# Editing a minibinder against a PIN family toxin

The target is a bacterial protein, a putative toxin-antitoxin system toxin component of the PIN family.

Target sequence: MKIVLDTNVLISSFLGTGNPRKIIDLWKNGEITLCLSREILQEYFKVLQRLSLTGEKELEEIAQLFATGYHTLFVNQPKNIKINLKNQEDIKLFECAFELKADLIVSGDKSVLNVREYFAIKVLSPTQFIDLYQKKLK

Starting binder sequence: KMSKKKKMKKIMEIFFAGFLDSLDEILALAEKERNADEEEREKYRKERQEAGGKEFEKLFKKAKKEVEKQ

Nothing here was measured in an experiment: all structures and effects on binding are computed predictions.

## Design 1: L27F/R34L

What does L27F/R34L do to the starting binder? The pair is predicted to be helpful and becomes the current lead. In binder helix 1, F27 keeps leucine's contacts with target R38, F74 and N76 and adds S37, L41 and V75. Binder I26 also gains target F74. L34 gives up arginine's salt bridge to target E99, stays against V75 and reaches L100. Better nonpolar packing may explain the gain, though neither edit can be credited alone.

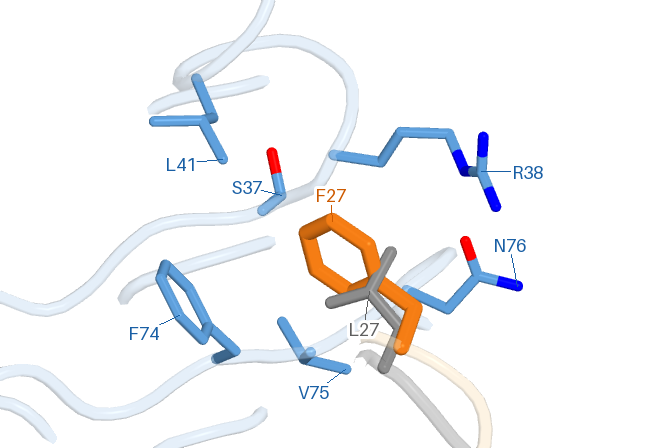
L27F beside target S37, R38, L41, F74, V75 and N76, with the old side chain gray, the new one orange and target residues blue. Throughout, dashed lines are the polar contacts of just the one model drawn; the text counts only contacts that most of the models share.

## Design 2: F19L/Q49D

How does the binder fare with F19L/Q49D? This design is predicted to be very harmful. L19, in helix 1, still meets target F45 and A67, but without an aromatic ring. In helix 2, binder Q49 rests against target T68 and hydrogen bonds to the G69 backbone, whereas the shorter aspartate only grazes T68. Binder L23, F27 and L34 also lose some packing. Either edit could be responsible.

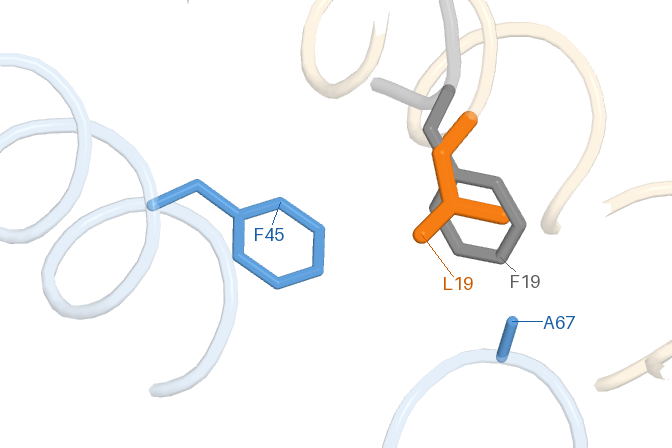
F19L beside target F45 and A67.

## Design 3: F19L/L23M

What if the pairing is F19L/L23M? It too is predicted to be very harmful. L19 again keeps target F45 and A67 as neighbors, while binder position 23 moves from target R38 to L41. The shared edit casts suspicion on F19L: a phenylalanine ring may fit against the ring of target F45 better than a branched chain does.

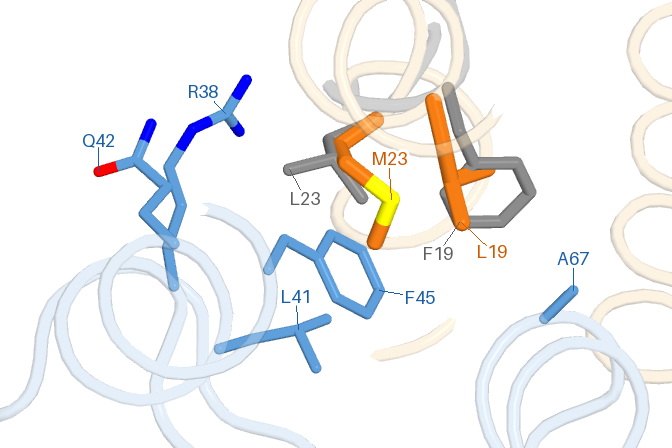
F19L/L23M among target R38, L41, Q42, F45 and A67.

## Design 4: F19M/R48V

How does F19M/R48V compare with the current lead? The prediction is that it is strongly harmful. M19 keeps target F45 and A67. In binder helix 2, R48 hydrogen bonds to the target T72 backbone and lies against F74, but the short valine does neither and only brushes T68 and G69. Binder M8, I26 and L34 also shed contacts. Losing arginine's reach, the ring at 19, or both could account for the drop.

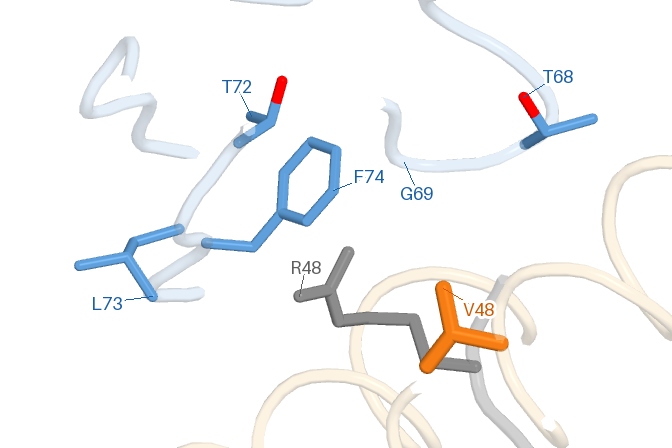
R48V near target T68, G69, T72, L73 and F74.

## Design 5: F16Y/E33M/Q49R/F60L

What comes of F16Y/E33M/Q49R/F60L? Together the edits are predicted to be very harmful, and the binder cannot be placed reliably on the target. In the current lead, F16 sits among target F45, L48, Q49 and A63, binder Q49 bonds to the target G69 backbone, F60 leans on target E60, and E33 skims target L73. A tyrosine hydroxyl might be unwelcome in the largely nonpolar site around position 16, but there are no new contacts to judge by.

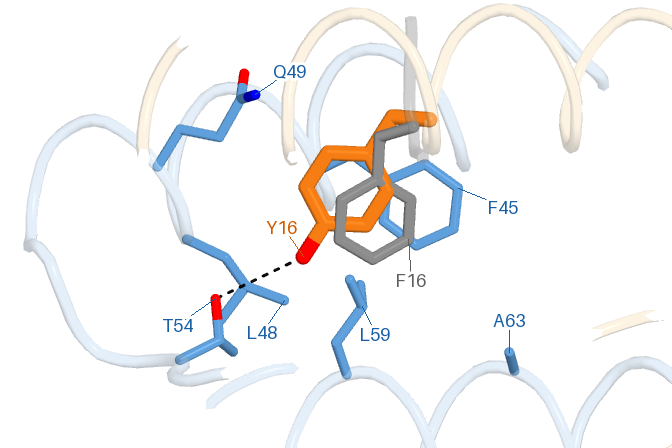
F16Y among target F45, L48, Q49, T54, L59 and A63.

## Design 6: F27L/Q49E

What happens when leucine returns in F27L/Q49E? The design is predicted to be harmful. L27 holds target R38, F74 and N76 but releases S37, L41 and V75, and binder I26 leaves target F74. Binder E49 only skims target T68 and G69. The backbone hydrogen bond is gone, perhaps because charged glutamate cannot donate one as glutamine can. The two effects cannot be separated.

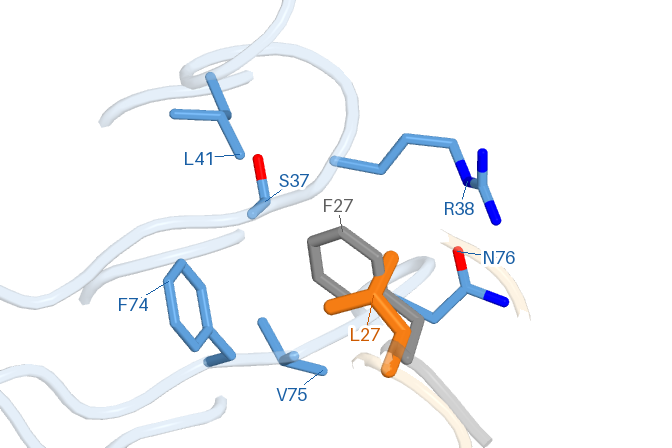
F27L beside target S37, R38, L41, F74, V75 and N76.

## Design 7: M8W/R48H

What is the effect of M8W/R48H? These edits are predicted to be highly harmful. Early in helix 1, M8 touches target E56 and L59, while the bulkier tryptophan keeps only E56. H48 lies against target T68 and F74 but makes no bond to the T72 backbone. Nearby, binder I26 loses target F74, and F27 and L34 lose target V75. As with valine, the losses suggest that R48 helps seat this end of the binder.

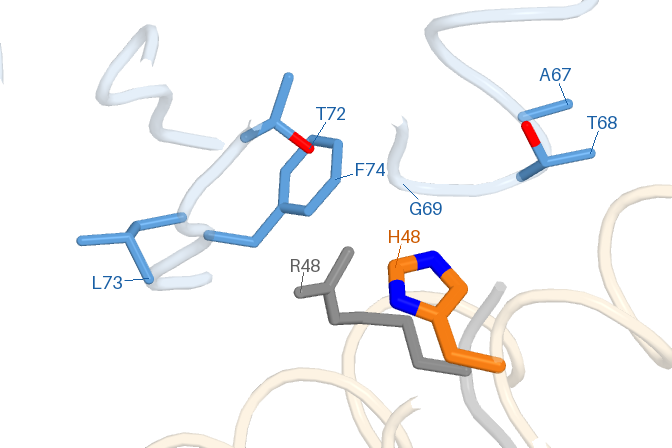
R48H near target A67, T68, G69, T72, L73 and F74.

## Design 8: K5V/F19I

Where does K5V/F19I leave the binder? The combination is predicted to be very harmful. K5 only brushes target L53, and valine makes no lasting contact. I19 keeps target F45 and A67. Binder L20 and R48 gain hydrogen bonds, but D24 loses its salt bridge to target R38, and L23 and M8 lose packing. Another nonaromatic residue at 19 thus accompanies a large drop, which suggests that the ring matters.

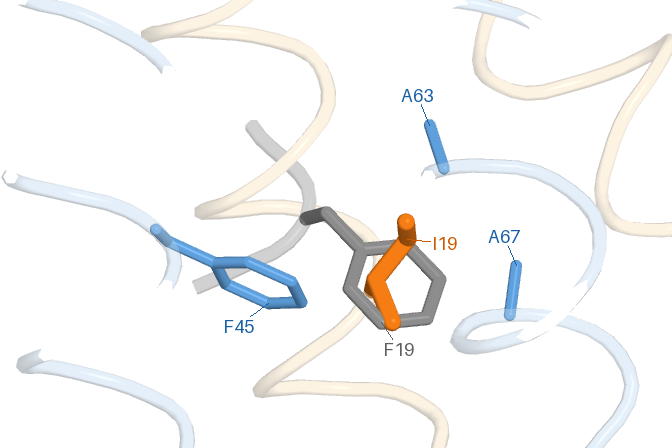
F19I beside target F45, A63 and A67.

## Design 9: K5R/F16R/E33T/Q49M

How does K5R/F16R/E33T/Q49M turn out? It is predicted to be severely harmful, with no dependable model of the complex. Binder K5 and E33 have only faint contacts to lose. F16R, however, brings a charge to the position facing target F45, L48 and A63, and methionine at binder position 49 cannot reproduce glutamine's hydrogen bond. Both are plausible causes.

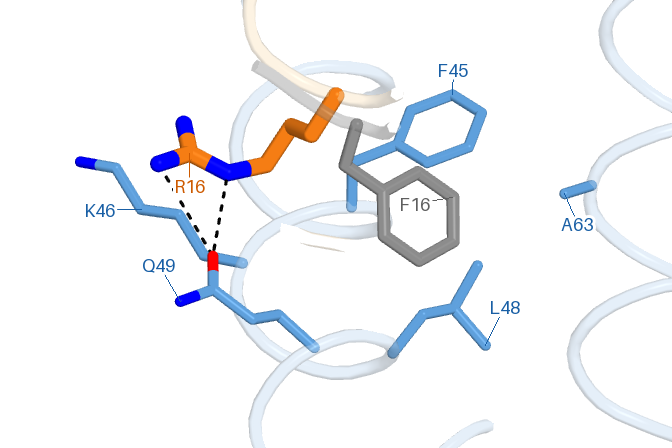
F16R among target F45, K46, L48, Q49 and A63.

## Design 10: F27V

What does F27V do on its own? The edit is predicted to be helpful and joins R34L in the current lead. Of the ring's target neighbors, valine keeps only N76. The salt bridge from binder D24 to target R38 disappears, as does the packing of I26 and R48 on target F74. In exchange, the binder L20 backbone hydrogen bonds to target R38, and R48 gains a hydrogen bond to target T72. These bonds may compensate, but the contacts do not clearly explain the gain.

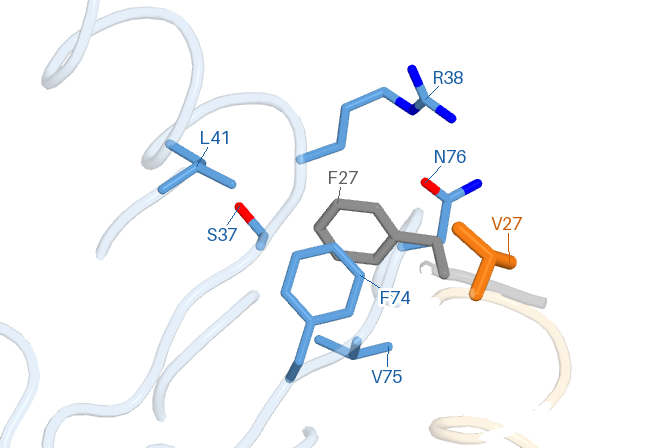
F27V beside target S37, R38, L41, F74, V75 and N76.

## Design 11: K9R/F16L/L20Y/V27F

What follows from K9R/F16L/L20Y/V27F? The set is predicted to be helpful, and all four edits pass into the current lead. R9, like lysine, only grazes target Q49 and S52. L16 keeps target F45 and Q49 but leaves L48 and A63. Y20 lies against target Q42 and F45 as leucine does, without the backbone bond to R38.

F27 regains its broad footprint, the D24 salt bridge and I26 packing return, and binder L23 reaches target Q42. Since valine beats phenylalanine in the preceding design, the benefit probably comes from the other edits or from how they combine with F27.

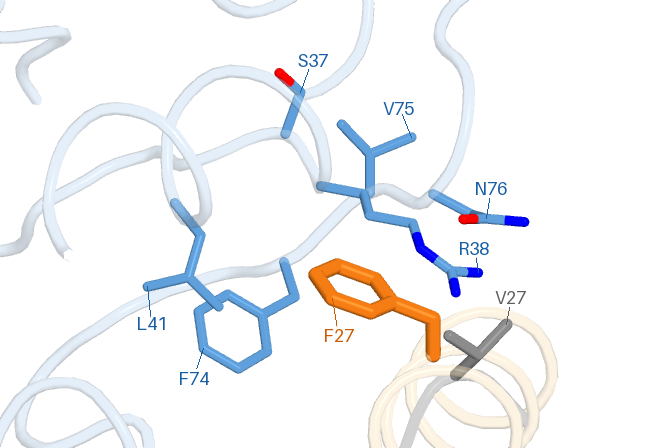
V27F beside target S37, R38, L41, F74, V75 and N76.

## Design 12: F56Y

What does the added hydroxyl of F56Y do? It is predicted to be harmful. In binder helix 2, F56 rests on target E60, A63, Q64 and A67. Tyrosine keeps the last three and trades packing on E60 for a hydrogen bond to its backbone, while binder M8 loses target L59. The new bond may not repay the cost of taking a hydroxyl out of water.

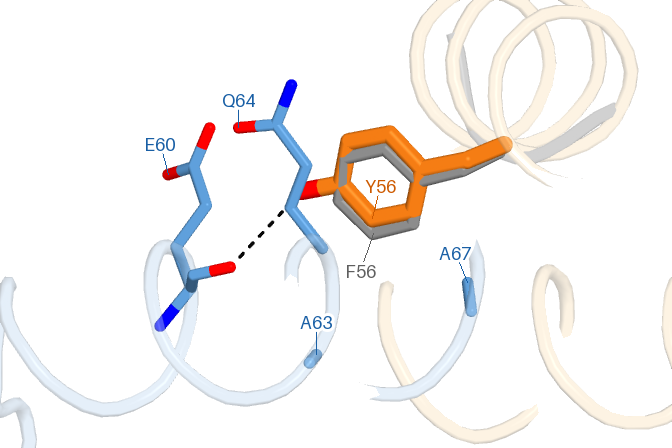
F56Y against target E60, A63, Q64 and A67.

## Design 13: F60A

How does the binder respond to F60A? This single edit is predicted to be very harmful. The ring in helix 2 leans on target E60, whereas alanine has no stable contact. In helix 1, M8 and M12 both lose target L59. F60 may therefore support the neighboring helix as well as touching the target itself.

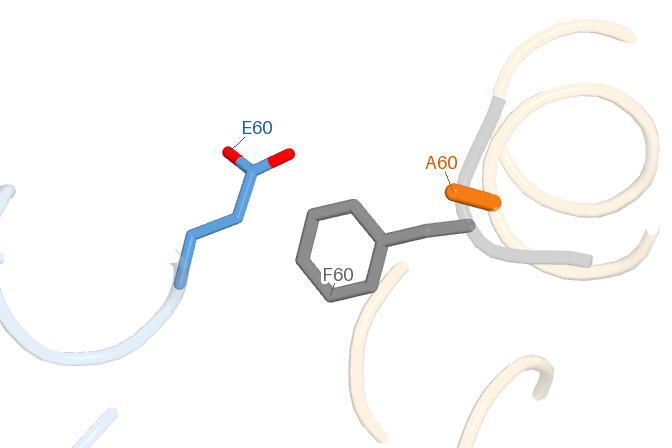
F60A beside target E60.

## Design 14: F56I

What difference does F56I make? Isoleucine here is predicted to be strongly harmful. It still meets target A63, Q64 and A67 but loses E60, and the binder shifts on the target. Binder I11 and M12 gain target E56, and F15 gains target L59, while M8, F19 and L23 lose target L59, A67 and Q42, respectively. A side chain that branches close to the backbone may fit poorly where a flat ring sits.

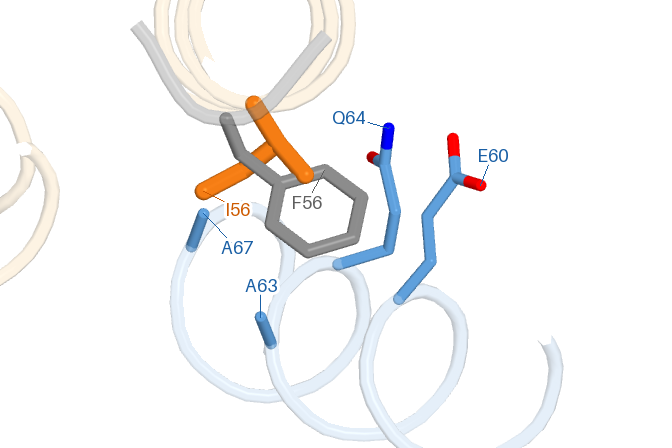
F56I against target E60, A63, Q64 and A67.

## Design 15: R9S/F56A

And what of R9S/F56A? The pair is predicted to be harmless, about level with the current lead, which stays unchanged. A56 only brushes target Q64 and A67, and binder Y20 loses target Q42. However, S9 now rests on target L53, the binder G53 backbone hydrogen bonds to target Q64, and F60 reaches target A63. Alanine may leave room for neighbors to compensate in a way that tyrosine and isoleucine do not, or R9S may offset a loss.

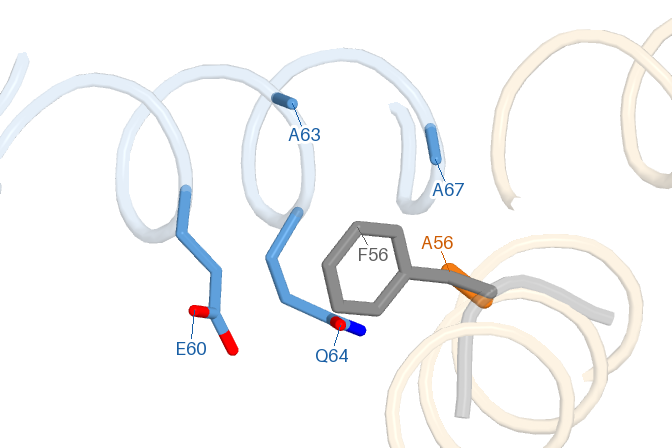
F56A against target E60, A63, Q64 and A67.

## Design 16: R9M/Y20H/R48Q/Q49M

How does R9M/Y20H/R48Q/Q49M fare? It is predicted to be very harmful, and no trustworthy binding arrangement emerges. Binder R9 has little contact to lose, but Y20 covers target Q42 and F45, and binder R48 and Q49 bond to the target backbone at T72 and G69. Replacing both hydrogen bonding residues may be costly, although no single edit can be blamed.

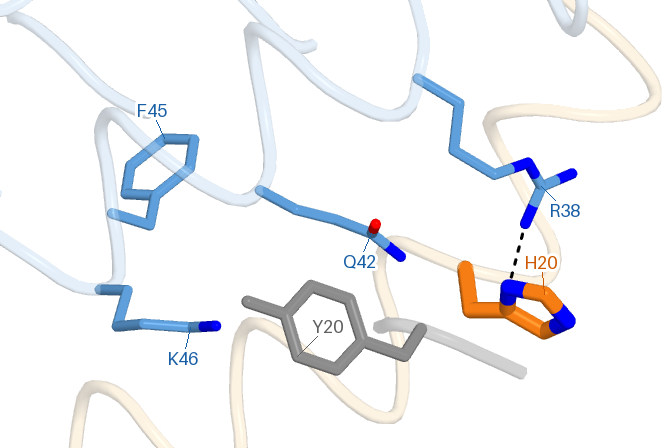
Y20H near target R38, Q42, F45 and K46.

## The resulting binder: K9R/F16L/L20Y/L27F/R34L

Design 11 is the best overall. It carries these five edits relative to the start and is predicted to be a far better binder, with a confidently modelled interface.

Final binder sequence: KMSKKKKMRKIMEIFLAGFYDSLDEIFALAEKELNADEEEREKYRKERQEAGGKEFEKLFKKAKKEVEKQ

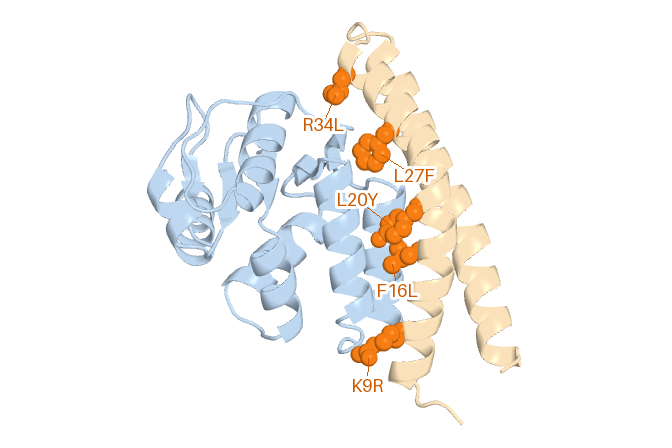
The whole final complex, with the target pale blue, the binder pale orange and side chains that differ from the start as orange spheres.

The predictions favor a mostly nonpolar face along binder helix 1. M8 and M12 meet target L59, while L16, F19 and Y20 surround target F45. Farther along, I26, F27, A30 and L34 cover the patch formed by target F74, V75 and L100, and D24 adds a salt bridge to target R38. Position 19 appears to want its ring, since every design with an aliphatic replacement falls sharply, though each carries a second edit. Position 16 accepts phenylalanine or leucine, whereas tyrosine and arginine appear only in designs that cannot be placed. Position 27 accepts phenylalanine or valine, so a larger footprint is not automatically better.

On helix 2, the predictions favor keeping R48 and Q49, long polar side chains that reach the target backbone, although neither is edited alone. The evidence for a large side chain at F60 is more direct, because trimming it to alanine is very harmful by itself. At position 56, they favor phenylalanine, tolerate alanine alongside R9S, and argue against tyrosine and especially isoleucine.